Mutating a minibinder against a response regulator from Actinomycetota

The target was a response regulator transcription factor from Actinomycetota, possibly a single domain of it: MHIVVATDADWVVDELRAALEEPGTTFTLCTDGRHVAPTVAGRTPDLAILDLQVGSMGGMAVAMALRLDESAGTGPHVPILMLLDRSADIHLAKRSGVDGWVIKPLDAMRLRKAARLVTEGGSFFEGVPHPADQVTHDPQDADMTSDPSAEDETVTTG

The starting design was a 64-residue minibinder: PYDFNLSEEDWKLLAKEMKENSEDLYEALLELKDEGESDEEIEEYIKESVEIFLKNMYDFLGRR

Modelled complex:
């Protein structure tokens, strides 16, 4: 599995490696958000993990750019997991078109679950109004086709 | 500052995102007040949210 990581915080890289590193998994680190889109275009990753506040071009802008490239047919669809500093940033992650988010502090169990679900085409959202379901949004049913239908693909936001 | 050489499509996207972000921020503000957050904490939340949003919109619009 190939993972692109956008963060300029060394401790975040350490947590992601500790949680997700295994035989056959590779990481490409972008400490500048502007490098993510060209990196994805050069080699499609299985997952992109974006820190909302990565230096230079922020994670929201990066996610929007990747989704714009996808809708224009010039880039692939990439599963995106966003890292947030606080629950108050959830609305920005929602606007970014990401497949999931994890709120810092990070730990290996939550990171592994989030990465797996998002990479498999599911979703992982923290800090929702249901405390018992904060880790995932209703993961149990076939109803977990939580993408709101083809509208997400037919609404060209860019 | 910045040089806005935006296409018409970029302007449409910017306007949509600004409107929706404002609506989401307003709703978040109401929830914080209902939860009893102090005025100072709410002000910090608003300032940081707006700052992060604007930085990301500048980054996105200027990525050309």
């Amino acid at each position: 599995m190939h993972i692109v990581v956008a963060t300029d915080a060394d401790w975040v890289v350490d947590e992601l490696r500790a949680a997700l590193e295994e035989p056959g998994t590779t990481f490409t680190l972008c400490t500048d958000g502007r490098h993510v889109a060209p990196t994805v275009a050069g080699r499609t990753p299985d997952l992109a993990i974006l820190d909302l506040q990565v230096g230079s071009m922020g994670g929201m802008a990066v996610a929007m750019a990747l989704r714009l490239d996808e809708s224009a047919g010039t880039g692939p669809h990439v599963p995106i997991l966003m890292l947030l500093d606080r629950s108050a940033d959830i609305h920005l992650a929602k606007r970014s078109g990401v497949d999931g988010w994890v709120i810092k502090p990070l730990d290996a169990m939550r990171l592994r679950k989030a990465a797996r679900l998002v990479t498999e085409g599911g979703s992982f959202f923290e800090g929702v109004p249901h405390p018992a379901d904060q880790v995932t949004h209703d993961p149990q049913d076939a109803d977990m086709t939580s993408d709101p239908s083809a509208e997400d693909e037919t609404v060209t936001t860019g | 500052p910045y040089d806005f050489n935006l296409s018409e499509e970029d302007w449409k996207l910017l306007a949509k995102e600004m409107k929706e972000n404002s609506e989401d921020l307003y709703e978040a503000l109401l929830e914080l007040k209902d939860e009893g957050e102090s005025d100072e904490e709410i002000e910090e939340y608003i300032k940081e949210s707006v700052e992060i949003f604007l930085k990301n919109m500048y980054d996105f619009l200027g990525r050309r």

The binder laid two helices across the site. Its first helix faced target His91 and Arg95. Its second ran from target Arg86 and Ala88, past Leu92, to a nonpolar patch formed by target Met60, Ala61, Met64, Ala65 and Leu68. All structures and binding outcomes here were computed, not measured. Each variant was built on and compared with the best design so far, called the baseline, and every mutation was in the binder.

Lys16Arg/Met57Leu/Phe60Met was predicted to be deleterious. Binder Phe60 had covered target Ala61, Met64, Ala65 and Leu68, and binder Met57 had rested on target Met64, while Lys16 had no steady contact. The variant could not be placed reliably. Reshaping two nonpolar side chains at once may have spoiled the fit.

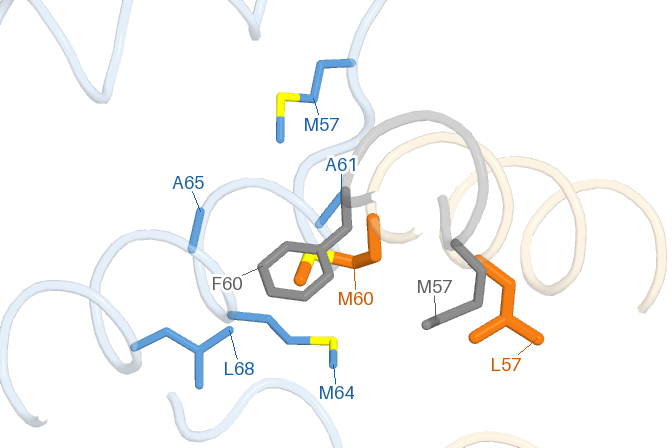
Phe60Met and Met57Leu near target Ala61, Met64, Ala65 and Leu68, with old side chains gray, new ones orange and target residues blue. Throughout, dashed lines are the polar contacts of just the one model drawn; the text follows the consensus of the predictions, so the two can differ.

Glu17Gln/Asn21Gly/Asn56Ile was expected to be a weaker binder. Binder Glu17 had formed a salt bridge with target Arg95, and binder Asn56 had hydrogen-bonded to the backbone of target Met60 and Ala61. Glutamine lacks the charge, isoleucine lacks the amide, and glycine tends to loosen a helix. Any of these could explain why no dependable complex emerged.

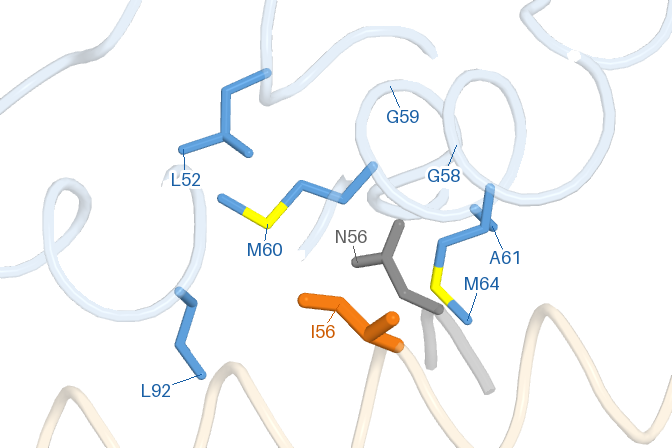
Asn56Ile beside target Gly58, Met60 and Ala61.

Glu20Lys/Ile52Leu/Phe53Leu was predicted to be neutral. Binder Lys20 still lay against target Arg95, but as a like charge in place of a salt bridge. Both new leucines reached target Leu92, although position 52 lost target Leu52 and position 53 lost target Met60. These losses were either tolerated or offset, and the baseline stayed.

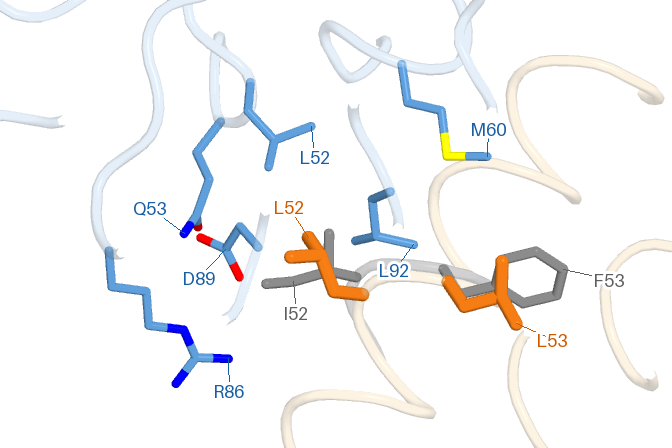
Ile52Leu and Phe53Leu near target Leu52, Gln53, Met60 and Leu92.

With Asn21His/Asp24Trp/Asn56Thr, the design came out behind in the prediction. Its binding mode was uncertain. Binder Asp24 had touched target His91 and paired with target Arg95, and tryptophan put a bulky, uncharged ring in its place. Threonine, shorter than asparagine, may also have been unable to reach the target backbone from position 56.

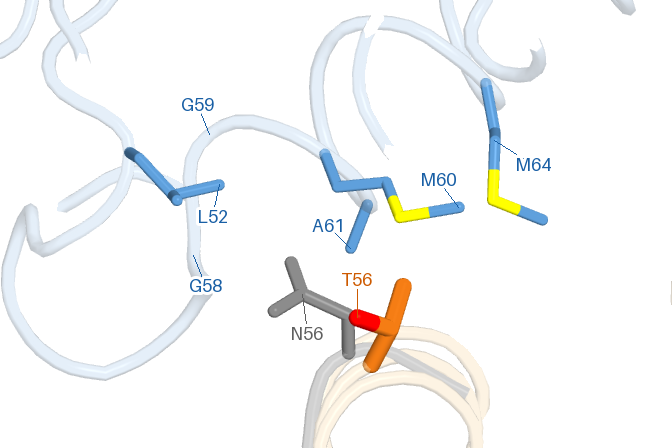
Asn56Thr beside target Gly58, Met60 and Ala61.

Glu48Lys was predicted to be strongly beneficial, and it became the baseline. Binder Glu48 had formed a salt bridge with target Arg86, whereas the lysine held no steady contact. Elsewhere, binder Asp24 gained a salt bridge with target Lys94, binder Lys16 approached target Arg95, and binder Asp59 lost a hydrogen bond to target Gly58. The contacts did not readily explain so large a gain, though the acidic binder may have settled into a better position.

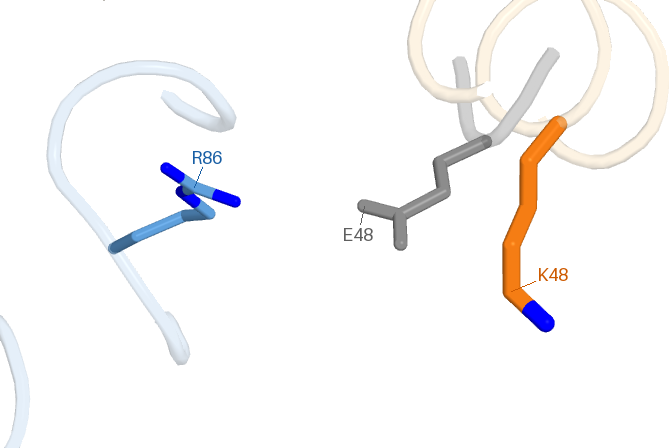
Glu48Lys beside target Arg86.

Phe53Val made the design far less likely to bind, by the model. Binder Phe53 had bridged target Met60 and Leu92, and with valine no convincing complex formed. Leucine had been tolerated here in combination, so an aromatic ring seemed dispensable. Valine was probably too short, and its branching near the backbone suits a helix poorly.

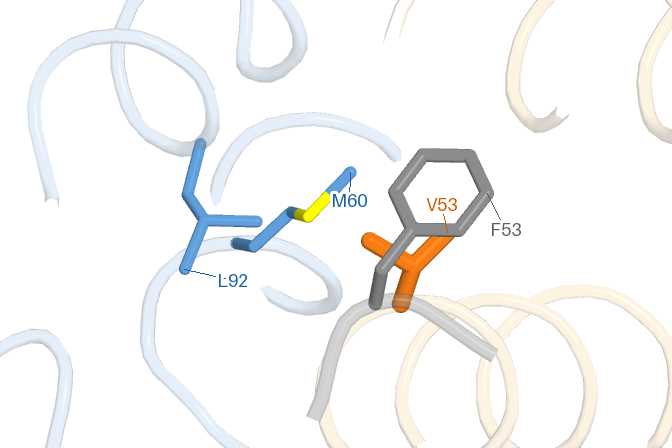
Phe53Val near target Met60 and Leu92.

Glu20Lys/Leu30Lys/Glu31Gln was predicted to improve binding, and all three mutations were carried forward. Binder position 20 still lay on target Arg95, Gln31 kept the hydrogen bond that glutamate had made to target Ser87, and position 30 remained off the interface. Binder Ser49 lost its hydrogen bond to target His91. No new contact accounted for the gain, but each mutation made the binder less negative, as Glu48Lys had.

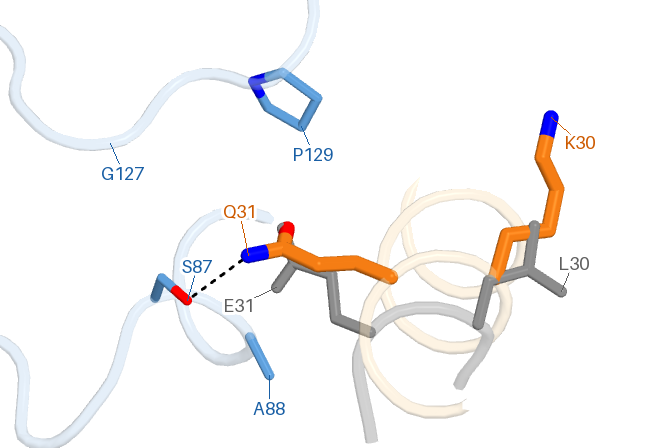
Glu31Gln and Leu30Lys, with target Ser87 and Ala88.

Lys20Glu/Asn21Asp/Asp39Glu came out far behind in the prediction. Binder Glu20 formed a salt bridge with target Arg95, Asp21 kept the hydrogen bond to target His91, and position 39 stayed out of contact. Farther along the helix, however, binder Ala28 and Leu32 left target Ala88, and binder Gln31 left target Ser87. The added negative charge may have shifted the helix at a cost the salt bridge could not repay.

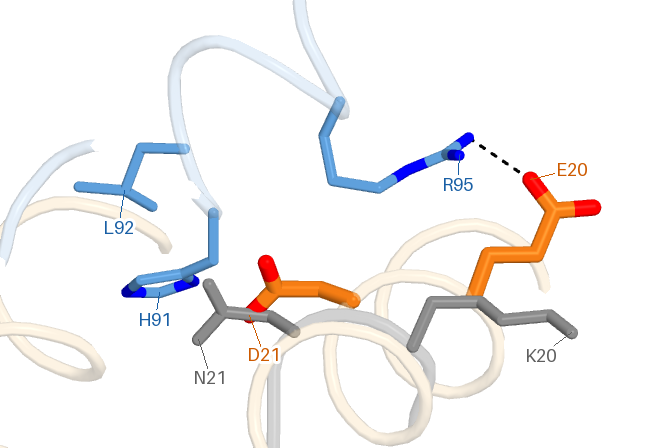
Asn21Asp and Lys20Glu near target His91, Leu92 and Arg95.

Glu9Tyr/Ala28Arg/Leu32Ile was expected to be a much weaker binder. Position 9 touched the target in neither form. Binder Arg28 found the backbone of target Ser87, but positions 28 and 32 both gave up their packing on target Ala88. Binder Asp24 and Gln31 also lost their bonds to target Lys94 and Ser87. A long arginine may have fitted poorly where alanine had let the helix sit close.

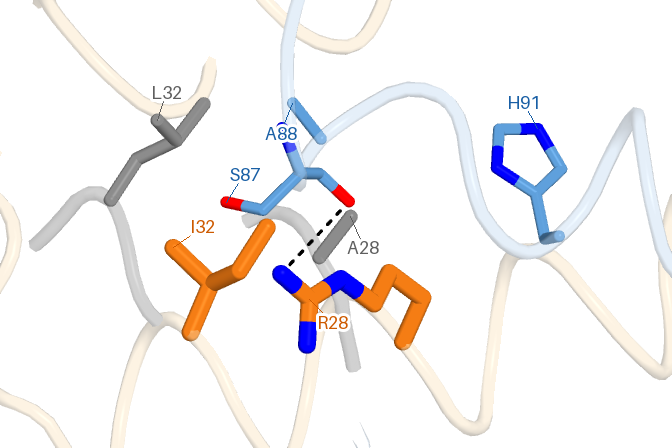
Ala28Arg and Leu32Ile near target Ser87, Ala88 and His91.

For Glu17Asp/Phe53Met/Lys55Arg, the prediction was strongly deleterious. The model found no trustworthy arrangement of the two proteins. The mutations altered three points of contact: binder Glu17 with target Arg95, binder Phe53 with target Met60 and Leu92, and binder Lys55 with the backbone of target Ser56. Each kept its charge or nonpolar character, which suggested that length and shape mattered somewhere among them.

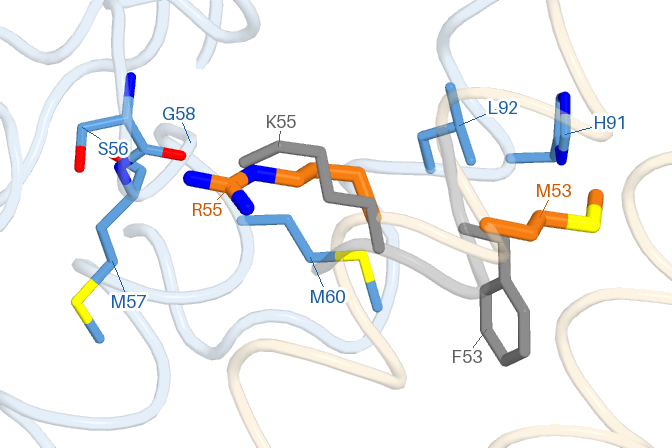
Lys55Arg and Phe53Met laid onto the baseline's pose, near target Ser56, Met60 and Leu92.

Glu27Gln/Ala28Val/Leu32Glu was predicted to impair binding severely. Position 27 stayed off the target and binder Val28 still touched target Ala88, but binder Glu32 lost the leucine's contact with that alanine. The bonds from binder Asp24 to target Lys94 and from binder Gln31 to target Ser87 disappeared, as did one from binder Tyr45 to target Asp89. A carboxylate is a poor partner for a methyl group, although the bulkier valine could share the blame.

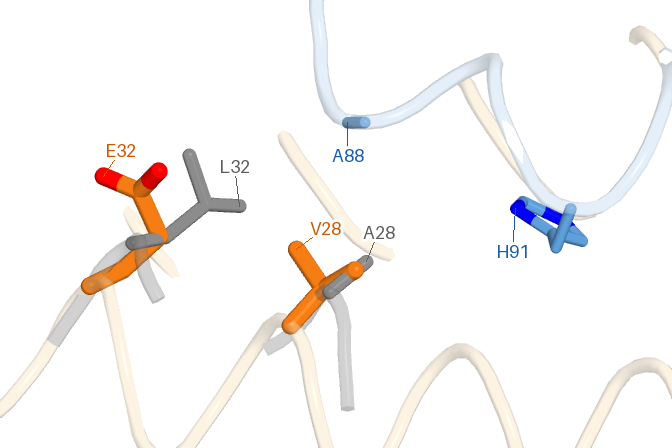
Ala28Val and Leu32Glu near target Ala88 and His91.

Phe60Leu alone was less likely to bind, by the model. The leucine kept target Met64, Ala65 and Leu68 but no longer reached target Ala61. The smaller side chain probably covered the patch less fully in this setting, despite new packing by binder Glu17 on target Met64 and binder Tyr45 on target His91.

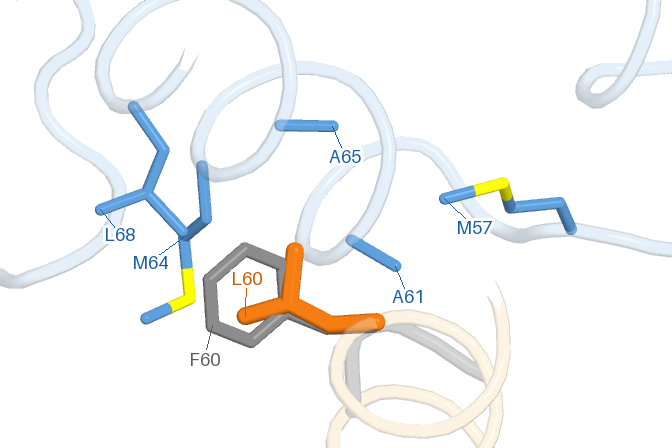
Phe60Leu against target Ala61, Met64, Ala65 and Leu68.

Ile46Arg/Phe60Leu/Gly62His came out ahead in the prediction and became the baseline. This time binder Leu60 reached all four target residues that phenylalanine had covered. Binder Ala28 moved from target Ala88 to His91, and binder Ser49 regained its hydrogen bond to that histidine. Since Phe60Leu alone had fallen behind, the gain evidently depended on Arg46, His62 or both, though neither made a steady target contact. Added positive charge or a firmer helix without glycine could have helped.

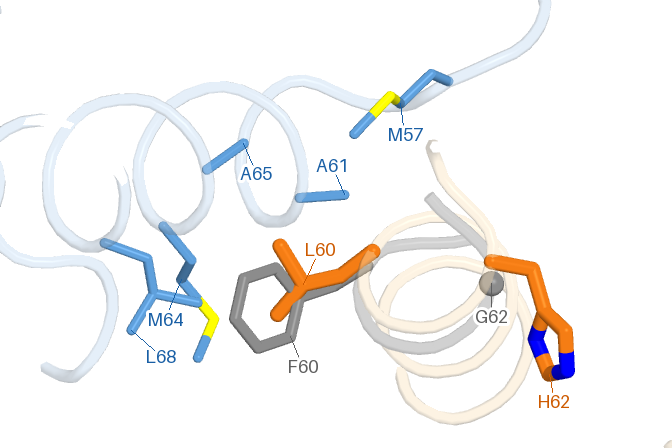
Phe60Leu and Gly62His, with target Ala61, Met64, Ala65 and Leu68.

Tyr45Trp was predicted to be highly deleterious. Binder Tyr45 had packed on target Arg86 and Ala88 and hydrogen-bonded to target Ala88, Asp89 and His91. Tryptophan lay against target Ala88 and His91 but made none of those bonds, and binder Asp24 lost target Lys94. This spot appeared to need tyrosine's size and hydroxyl group.

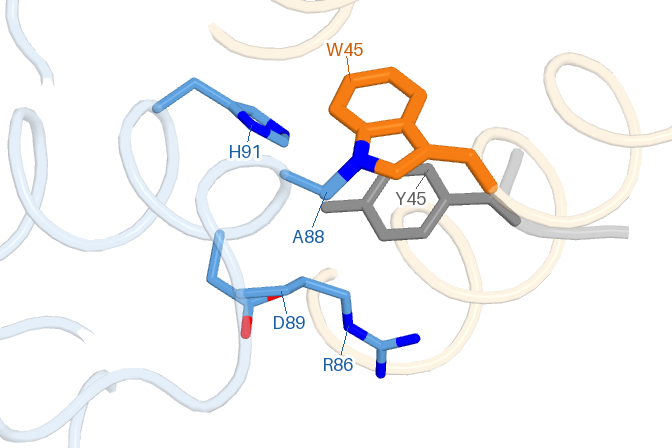
Tyr45Trp among target Arg86, Ala88, Asp89 and His91.

Leu13Ala was expected to be a far weaker binder. Neither side chain held a steady target contact. Yet binder Glu17, one turn away, lost both target Met64 and its salt bridge with target Arg95, which paired with binder Asp24 instead. The leucine may have supported the binder's fold and kept its first helix in position.

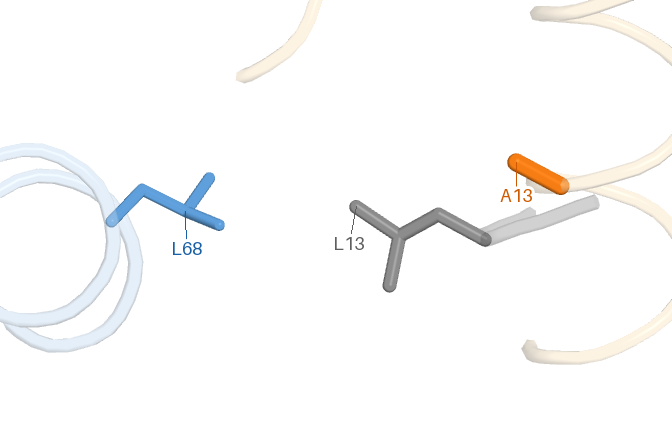
Leu13Ala, with target Leu68.

Leu25Met/Glu35Met/Leu60Ile fell far behind in the prediction. No reliable complex was obtained. Binder Leu25 had packed on target His91 and binder Leu60 on the nonpolar patch, while binder Glu35 had only grazed target Ser87. A change of shape at either leucine could have disturbed the fit, but their effects could not be separated.

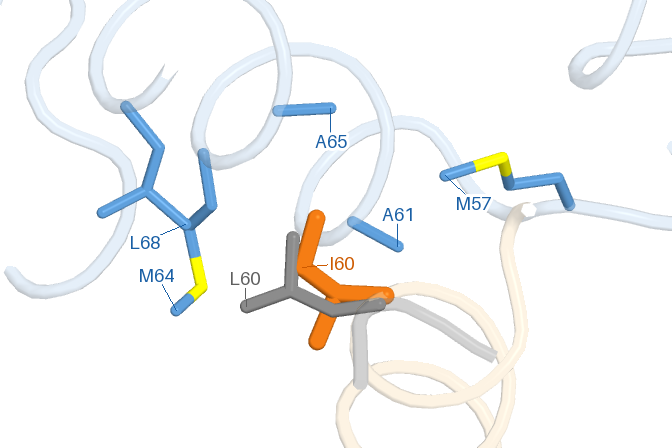
Leu60Ile near target Ala61, Met64, Ala65 and Leu68.

Asp59His/Leu60Phe/Arg63His was predicted to impair binding greatly. Binder Phe60 touched the same four target residues as leucine. Binder His59 exchanged a salt bridge with target Arg34 for contacts with target Ser56 and Met57, and binder His63 made only a hydrogen bond to target Asp69, where arginine had made a salt bridge. Since phenylalanine had served in earlier baselines, losing the two charge pairs was the likelier cause.

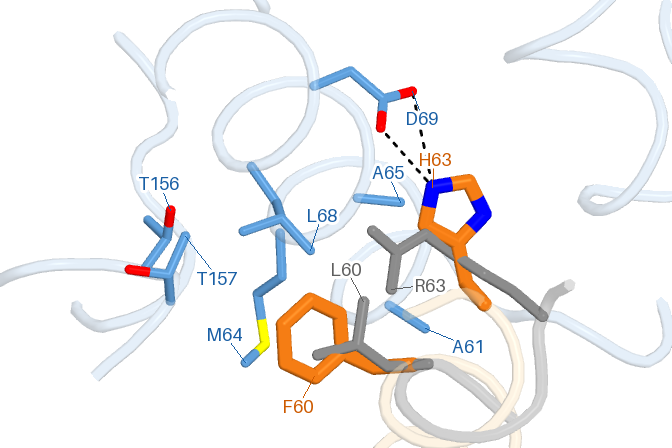
Leu60Phe and Arg63His near target Ala61, Met64, Ala65, Leu68 and Asp69.

The best design overall carried Glu20Lys/Leu30Lys/Glu31Gln/Ile46Arg/Glu48Lys/Phe60Leu/Gly62His. It had a confidently modelled interface and was expected to be a much stronger binder than the starting design: PYDFNLSEEDWKLLAKEMKKNSEDLYEALKQLKDEGESDEEIEEYRKKSVEIFLKNMYDLLHRR

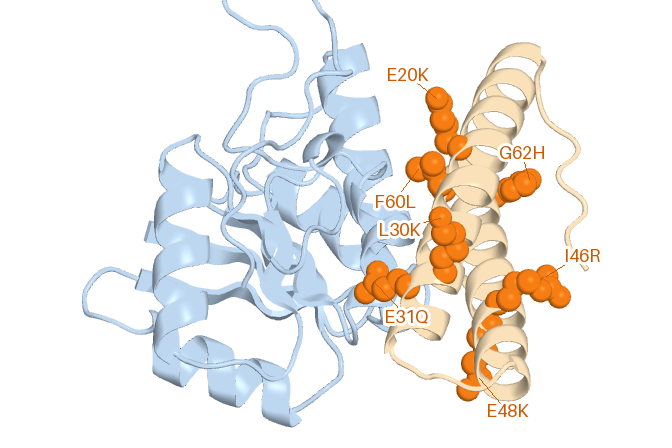
The final complex, with the target pale blue, the binder pale orange and the side chains that differ from the start as orange spheres.

Against this target, the predictions favored tyrosine at binder position 45, bonding to target Ala88, Asp89 and His91, and a large nonpolar residue at 53, over target Met60 and Leu92. Phenylalanine or leucine at 60 covered the patch around target Met64, with the better choice depending on the rest of the binder. Evidence from combined mutations also supported binder Asn56 against the target backbone, and a small Ala28 and nonpolar Leu32 near target His91 and Ala88. Around this core, the favored design paired binder Glu17, Asp24, Asp59 and Arg63 with target Arg95, Lys94, Arg34 and Asp69, respectively.

Beyond those pairs, the predictions favored a less acidic binder, with lysine at 48 and probably at 20, even though both positions began near target arginines. They argued against adding acids merely to make salt bridges, enlarging binder Tyr45 to tryptophan, shrinking binder Phe53 to valine, or trimming binder Leu13, which mattered without any steady contact of its own.